Nanobody variants against a Flavobacteriales rhodanese

Target, a rhodanese from Flavobacteriales (possibly one domain of the protein): MKKNHWIWLTVFVSFISACAQKTIPESLAALNKESVTYISVDELRSNPTSYIILDAREQEEFAVSHLPNAVFVGYKNFELKSISEKLPKKTETPIVVYCSIGVRSENIGERLQKAGFTNVKNLYGGIFEWSNKGYPLIDKNNNTTKKVHAYSKQWGKLLTNGEKVYD

Starting binder, a nanobody of 121 residues: QVQLQESGGGLVQAGGSLRLSCTTSGFTFSRYYMSWFRQAPGEEREFVGAIGPLGLYTDYADSVKGRFTISRDNAKNTFYLQMNSLKTEDTAVYYCARLDWTRDYKVKNVWGQGTQVTVSS

Computed backbone of the complex, before any changes:
């Protein structure tokens, strides 16, 4: 006599979905309000010198590598008044803010908008997406590098190209 | 036409000071990382220091840290090297440079013509 009690579970599909690593789009959708208009890494790469590019990470992350011509402004120690004094007087000046994927840089971009800057964009996927696309990065000495500070082991899974640096 | 022109070089006694200027044209200066390099006779060109697009970030070679200061004036499209406590080993041709990109994704400097600095004992 055969005992054939099989339960077809929608749980099997749920287990597959539950095991999927979050992507950059999924992470940004979960964490961001989209209060700052996105710009893609492809758009920035096509015309990078049209923007002031602000790095809203920490100093040690910047020192590992950063986008070409990026201006370090920090996140934890970001000083709006001092940065505003160094920015061009024209409030419509194009500004792109980035961090690892675009979460910290949304916060910094909001602060710039509240200060009256009218043309602020958030880099979609940040330096991780830039590196994943194989776009050039520079170190503190203006040399090309493949190294990217990956922030943490968990977030570093979103960095699929380049040499990960952890703390 | 992208142009970088150094000025302010000359002869100076050891322990003295000198200020170099790099005047630029043909590009949006405030968007670029700018650097100073130097080359002594028979030596390779060496990094001296760099300054970020807004002047908030600077970095220096260990050999000049504390003695040299880089600044920029984006309204004048000009950046500077203030050299204090000069030593005879600072004798070199000094070059300003702009960080640029090639089509093959390499960083490539755009160079000025250079200015001679001679430090006598």
């Amino acid at each position: 006599m055969k005992k054939n009690h099989w339960i077809w579970l929608t749980v099997f599909v749920s287990f597959i979905s539950a095991c999927a690593q979050k992507t950059i789009p999924e992470s940004l959708a979960a964490l961001n309000k989209e209060s700052v208009t996105y710009i893609s890494v492809d758009e920035l790469r096509s015309n990078p010198t049209s923007y002031i590019i602000l790095d809203a990470r920490e100093q040690e992350e910047f020192a590992v590598s950063h986008l070409p011509n990026a201006v370090f402004v920090g996140y934890k120690n970001f000083e709006l008044k001092s940065i505003s004094e160094k920015l061009p007087k024209k409030t419509e000046t194009p500004i792109v803010v980035y961090c690892s994927i675009g979460v910290r840089s949304e916060n910094i971009g909001e602060r710039l908008q509240k200060a009256g800057f009218t043309n602020v964009k958030n880099l979609y996927g940040g330096i991780f997406e830039w590196s994943n696309k194989g776009y050039p990065l520079i170190d503190k000495n203006n040399n090309t590098t493949k190294k990217v500070h990956a922030y943490s082991k968990q977030w570093g899974k979103l960095l699929t190209n380049g040499e990960k640096v952890y703390d | 036409q992208v142009q970088l022109q150094e000025s302010g070089g000359g002869l100076v006694q050891a322990g003295g000071s000198l200020r170099l200027s790099c005047t630029t044209s043909g590009f949006t200066f405030s968007r670029y990382y700018m650097s100073w390099f130097r080359q002594a006779p028979g030596e390779e060109r060496e990094f001296v220091g760099a300054i970020g697009p807004l002047g908030l970030y600077t970095d220096y070679a260990d050999s000049v840290k504390g003695r040299f200061t880089i600044s920029r004036d984006n309204a004048k499209n000009t950046f500077y090297l203030q050299m204090n406590s000069l030593k005879t080993e600072d004798t070199a041709v000094y070059y300003c440079a702009r960080l640029d990109w090639t089509r093959d994704y390499k960083v490539k400097n755009v160079w000025g013509q250079g200015t001679q600095v001679t430090v006598s004992s």

The site on the target took in the loop from Pro68 to Val73, loop residues between Pro136 and Thr144, Ile52 on a strand, and helical residues including Arg45, Thr49, Phe62 and Lys86. Numbering runs sequentially along each chain and follows no antibody scheme. All structures and outcomes here were predicted by a model, and none was measured in an experiment. Each mutant was built from and compared with the incumbent, the best design up to that point.

The first mutant had aspartate in place of Leu54 in CDR2 and valine in place of Trp101 in CDR3. The starting design had no reliable pose, so neither old residue had known partners. The pair was predicted to be damaging and was dropped. Its pose was also uncertain, leaving no contacts to explain the result.

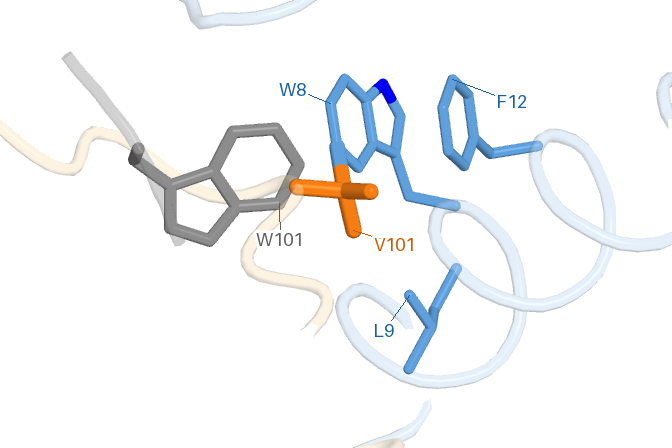
Valine (orange) in place of Trp101 (gray) near target Trp8, Leu9 and Phe12 (blue), with the old binder laid onto the new pose. Only one of the repeated predictions is pictured each time, with dashes for its possible hydrogen bonds; the text counts only contacts that most of the models share.

Next came tyrosine in place of Leu56 in CDR2 and threonine in place of Tyr105 in CDR3, again with no known partners. This mutant underperformed the starting design in silico. It could not be placed with confidence, and the effects of adding one ring and removing another could not be separated.

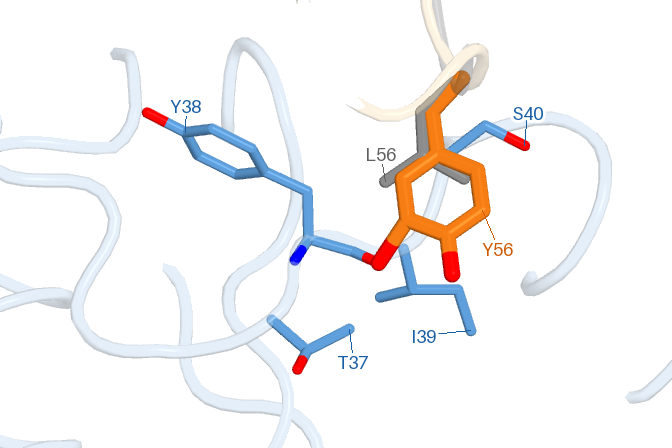
Tyrosine in place of Leu56 near target Thr37 to Ser40, with the old binder laid onto the new pose.

Methionine in place of Pro53 exchanged a rigid CDR2 residue, its contacts undefined, for a long, flexible one. The change was computed to be unfavorable. No dependable pose emerged, so the idea that proline helped to shape the loop remained a conjecture.

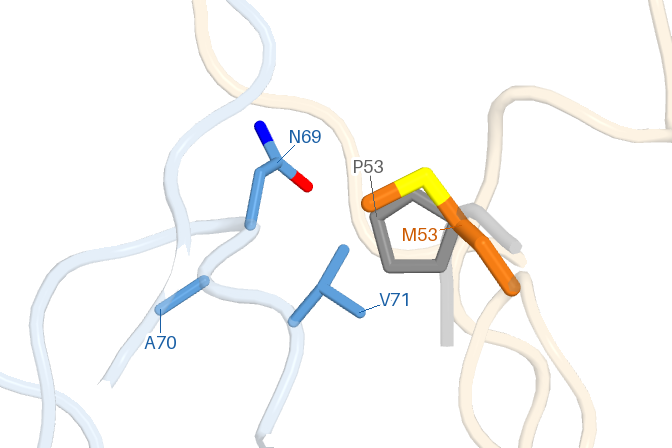
Methionine in place of Pro53, with target Asn69, Ala70 and Val71.

Glycine in place of Tyr105 removed a CDR3 side chain that likewise had no assigned contacts. The mutant was predicted to bind far more tightly and became the incumbent. The nanobody now had a credible pose, in which Gly105 only grazed target Pro136 and Thr144. With so little direct contact, the gain probably came from clearing an obstructing ring or from letting the loop bend in a way that glycine permits.

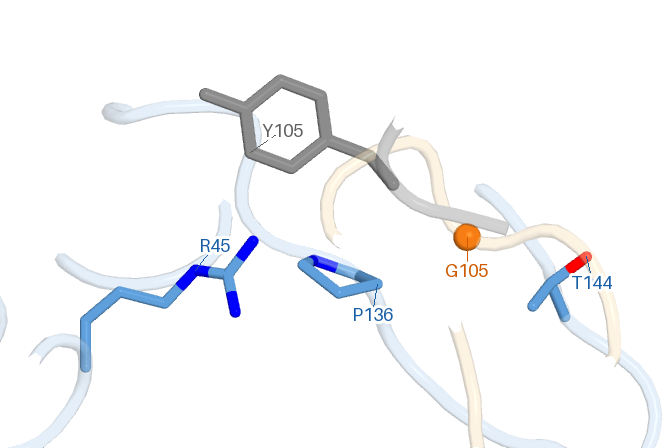
Glycine in place of Tyr105, with target Arg45, Pro136 and Thr144.

With Gly105 carried forward, histidine in place of Tyr32 in CDR1 was combined with tyrosine in place of Pro53. Tyr32 had rested on target Thr49, and Pro53 on target Asn69 and Val71. The combination was predicted to be severely damaging, and the pose became uncertain again. A large ring at position 53 may have crowded the target loop, but either change could have been responsible.

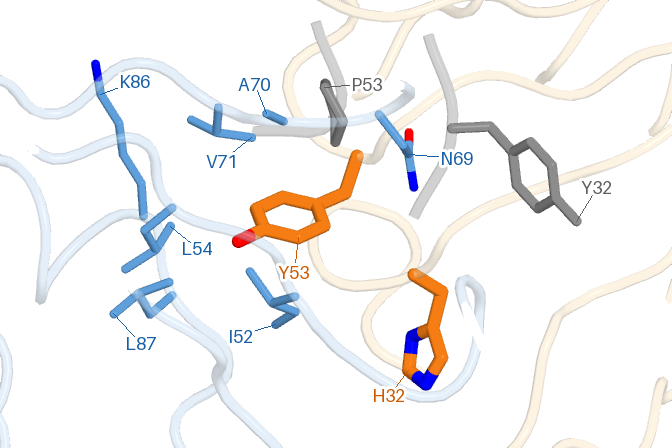
Tyrosine in place of Pro53 and histidine in place of Tyr32, with target Ile52, Asn69, Val71 and Lys86.

Phenylalanine in place of Leu56 put an aromatic ring where leucine had lain against target Lys86. This was expected to reduce affinity sharply. There was no trustworthy pose to inspect, though a branched aliphatic group may have fitted the hydrocarbon stem of the lysine better than a rigid ring.

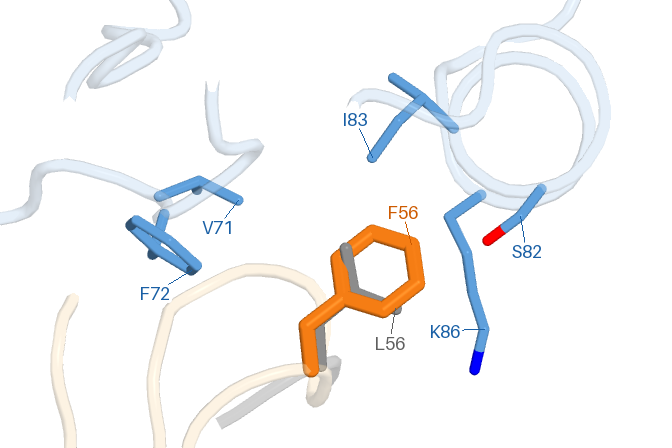
Phenylalanine in place of Leu56, with target Val71, Phe72, Ile83 and Lys86.

Leucine in place of Gly105 put a side chain where glycine had skimmed target Pro136 and Thr144. In silico it underperformed by a wide margin, and the defined pose was lost. Both tyrosine and leucine had now fared much worse than glycine, suggesting that this position needed smallness or backbone freedom more than hydrophobic surface.

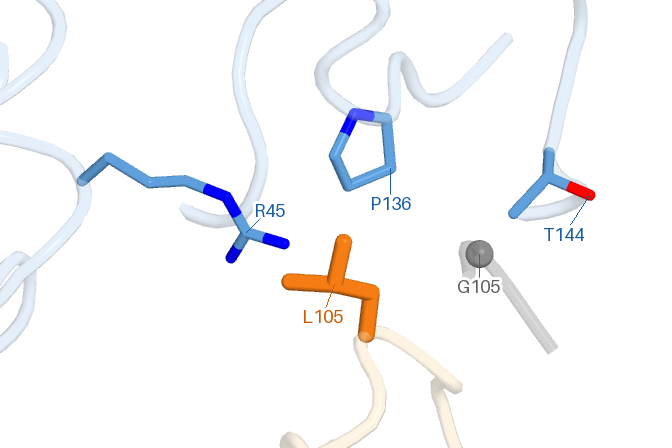
Leucine in place of Gly105 near target Arg45, Pro136 and Thr144, with the mutant laid onto the earlier design's pose.

Threonine in place of Trp101 shrank a CDR3 residue that had leaned on target Pro68 and Ile138. The mutant was predicted to bind more weakly. Thr101 kept Pro68 and reached Pro136 but lost Ile138. Elsewhere, binder Ser35 gained a hydrogen bond to target Asn142, while binder Leu99 and Val107 met target Ile138 and Thr144, respectively. These additions did not compensate, perhaps because a small polar residue covered the nonpolar patch poorly.

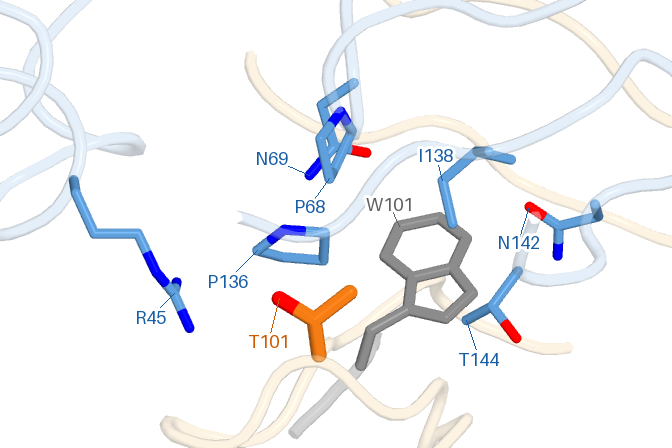
Threonine in place of Trp101, with target Pro68, Pro136, Ile138 and Asn142.

Tryptophan in place of Leu54 enlarged a CDR2 side chain that had sat among target Val71, Lys86 and Leu87. The change was computed to be highly unfavorable. The nanobody could no longer be positioned reliably, plausibly because the indole was too large for the space that leucine had filled.

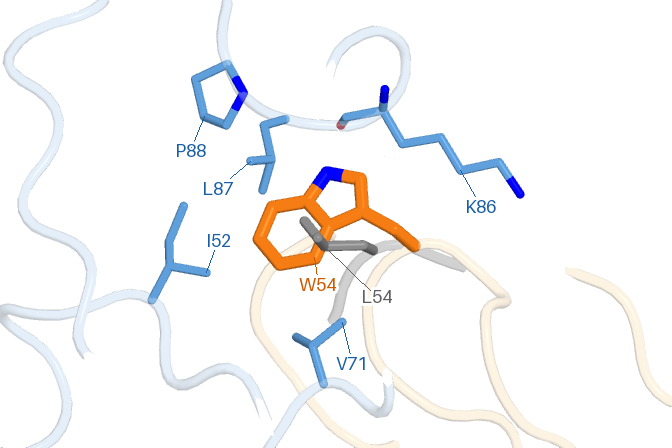
Tryptophan in place of Leu54, with target Ile52, Val71, Lys86 and Leu87.

Threonine in place of Tyr33 in CDR1 came together with isoleucine in place of Trp101. Tyr33 had lain against target Asn69 and made a backbone hydrogen bond to it, while Trp101 had covered target Pro68 and Ile138. This mutant far outperformed the incumbent in silico and replaced it, so both changes joined Gly105. Thr33 kept the backbone bond without the packing, and Ile101 touched target Pro68, Pro136 and Ile138 together. A compact hydrophobic residue seemed to suit that patch, but neither change was tested alone, so the credit could not be divided.

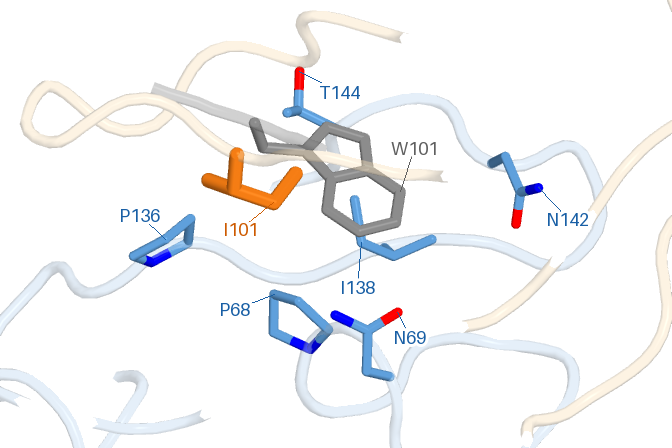
Isoleucine in place of Trp101, with target Pro68, Asn69, Pro136 and Ile138.

On this background, tryptophan in place of Leu54 was paired with glutamine in place of Arg103 in CDR3. Leu54 had contacted target Val71 and Lys86, and the backbone of Arg103 had hydrogen-bonded to target Arg45. Much weaker binding was predicted. Trp54 added target Ile52 and Pro88 to its neighbors, while Gln103 scarcely reached Arg45. Binder Leu56 and Val107 picked up target Val71 and Thr144, but binder Arg31 and Tyr32 lost their packing on target Ile52 and Thr49. The indole may have displaced CDR1, consistent with its earlier result, although the glutamine could have contributed.

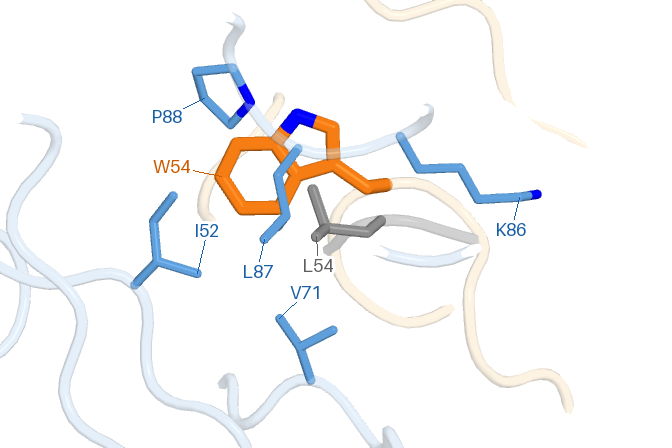
Tryptophan in place of Leu54, with target Ile52, Val71, Lys86 and Pro88.

Serine in place of Thr33 removed a methyl group from a residue whose backbone bonded to target Asn69. The change was predicted to be tolerated, with no clear gain, and Thr33 stayed. Ser33 preserved that bond and added another to target Asn142. The methyl group appeared dispensable, and the extra bond may only have repaid the cost of shedding water.

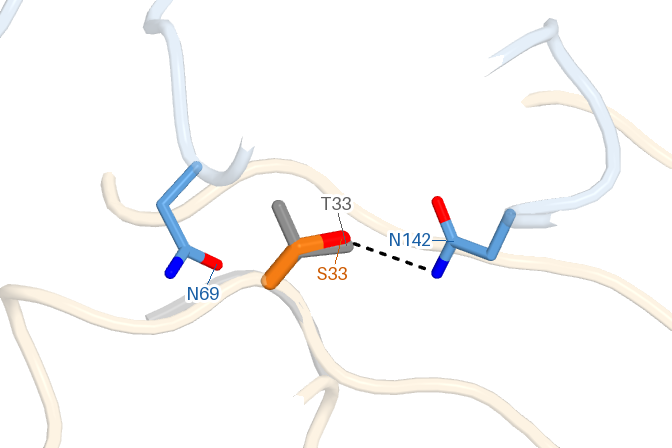
Serine in place of Thr33, with target Asn69 and Asn142.

Tyrosine in place of Leu56 was then tried alone, at the contact with target Lys86. It was expected to reduce affinity. Tyr56 spread over target Phe72, Val73, Ser82 and Lys86, so lost contact did not explain the outcome. Taken with the phenylalanine mutant, this suggested that aromatic shape suited the position less well than leucine did.

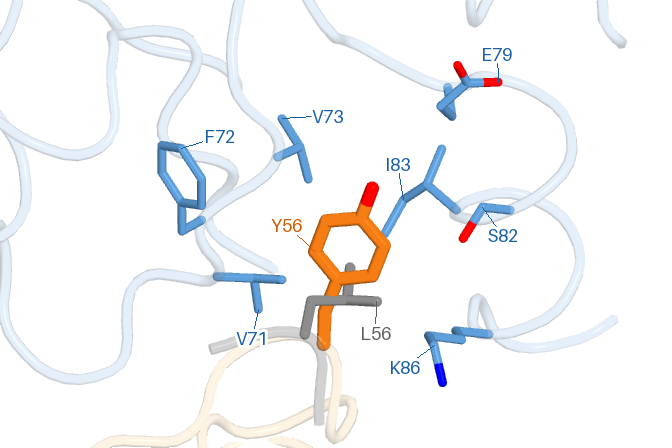
Tyrosine in place of Leu56, with target Phe72, Val73, Ser82 and Lys86.

Another mutant carried aspartate in place of Tyr32 and glutamine in place of Asp59 in CDR2. The old residues had touched target Thr49 and Lys140, respectively. The pair was computed to be strongly unfavorable. Gln59 stayed against Lys140, but Asp32 left Thr49 and merely brushed target Asn69. Binder Leu54 lost target Lys86, and Ile101 lost target Pro136 and Ile138, although binder Leu56, Leu99 and Val107 found new packing. The interface seemed to have shifted, whether from losing the tyrosine ring or from removing a negative charge beside Lys140.

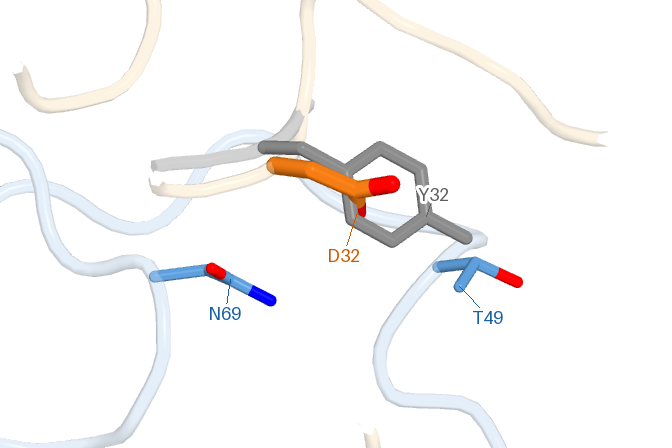
Aspartate in place of Tyr32, with target Thr49 and Asn69.

Glutamate in place of Arg103 reversed the charge of the residue whose backbone bonded to target Arg45. Predicted affinity was essentially unchanged, and the incumbent kept its arginine. Glu103 made the same bond. Because the contact ran through the main chain, side-chain charge probably mattered little, even beside a positive target residue.

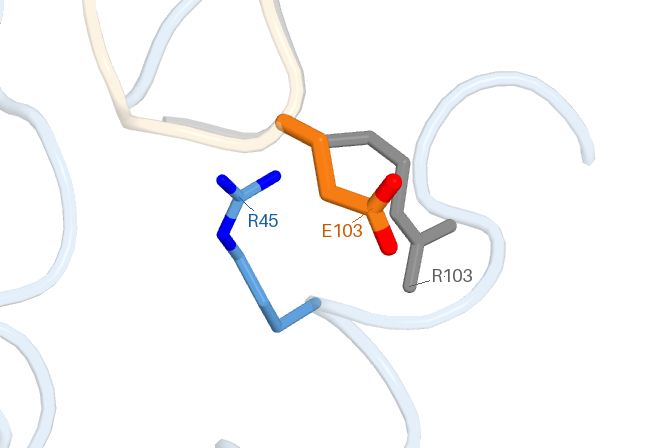
Glutamate in place of Arg103, with target Arg45.

Glutamine in place of Leu54 brought an amide of similar size to the contact with target Val71 and Lys86. The mutant was predicted to bind far more weakly. Gln54 retained Val71 but lost Lys86, which suggested that this spot needed nonpolar surface as well as suitable size.

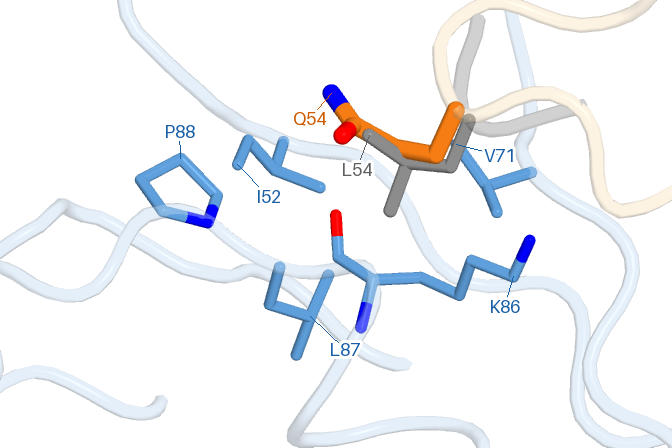
Glutamine in place of Leu54, with target Ile52, Val71, Lys86 and Leu87.

Isoleucine in place of Leu54 was combined with tryptophan in place of Thr102 in CDR3. Leu54 had lain against target Val71 and Lys86, whereas Thr102 had made only glancing contact with target Arg45. The mutant underperformed heavily in silico. Ile54 kept both partners and added target Leu87, and Trp102 still hardly met Arg45. Binder Val107 gained target Thr144, but Ile101 came away from target Ile138. The bulky tryptophan may have disturbed its neighbor, or the different branching of isoleucine may have fitted poorly; the two could not be told apart.

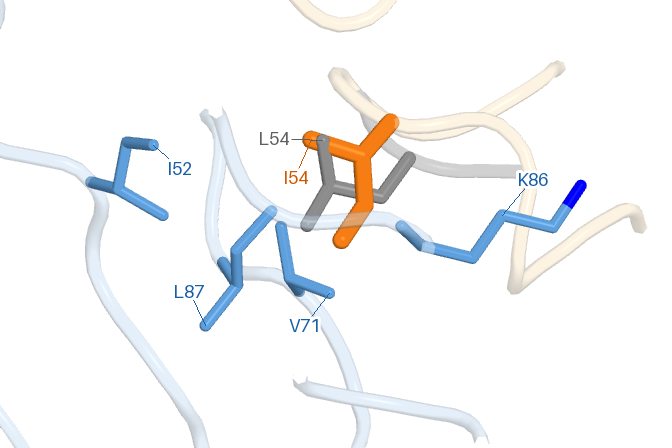
Isoleucine in place of Leu54, with target Ile52, Val71, Lys86 and Leu87.

The best design overall had threonine in place of Tyr33, isoleucine in place of Trp101 and glycine in place of Tyr105. It was predicted to bind far more tightly than the start, through a confidently modelled interface.

Its sequence: QVQLQESGGGLVQAGGSLRLSCTTSGFTFSRYTMSWFRQAPGEEREFVGAIGPLGLYTDYADSVKGRFTISRDNAKNTFYLQMNSLKTEDTAVYYCARLDITRDGKVKNVWGQGTQVTVSS

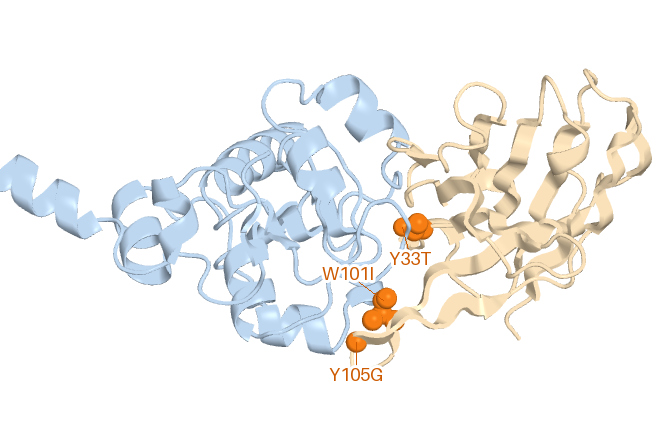
The whole final complex, with the target pale blue, the binder pale orange and the side chains that differ from the start as orange spheres.

Against this target, the predictions favored medium-sized aliphatic side chains on two patches: binder Ile101 on target Pro68, Pro136 and Ile138, and binder Pro53, Leu54 and Leu56 across target Asn69, Val71 and Lys86. They favored glycine at binder position 105, the only change shown to help on its own. Binder positions 33 and 103 made backbone hydrogen bonds to target Asn69 and Arg45 and allowed some latitude, with threonine or serine at the former and arginine or glutamate at the latter.

The rest of the modelled interface came from binder Tyr32 on target Thr49, Arg31 on target Ile52 and the Thr49 backbone, Tyr57 on target Phe62, Asp59 on target Lys140, framework Phe47 on target Asn141, and Leu99 on target Asn142. None of these was varied alone, so their requirements remained open.

The predictions disfavored bulk at binder position 105, tryptophan or glutamine at 54, aromatic rings at 56, threonine at 101 and both replacements tried for Pro53. Mutants that gave up Tyr32 also fared poorly, though always alongside another change. Extra contacts were no guarantee of better predicted binding, and the favored designs kept a close nonpolar fit on both patches at once.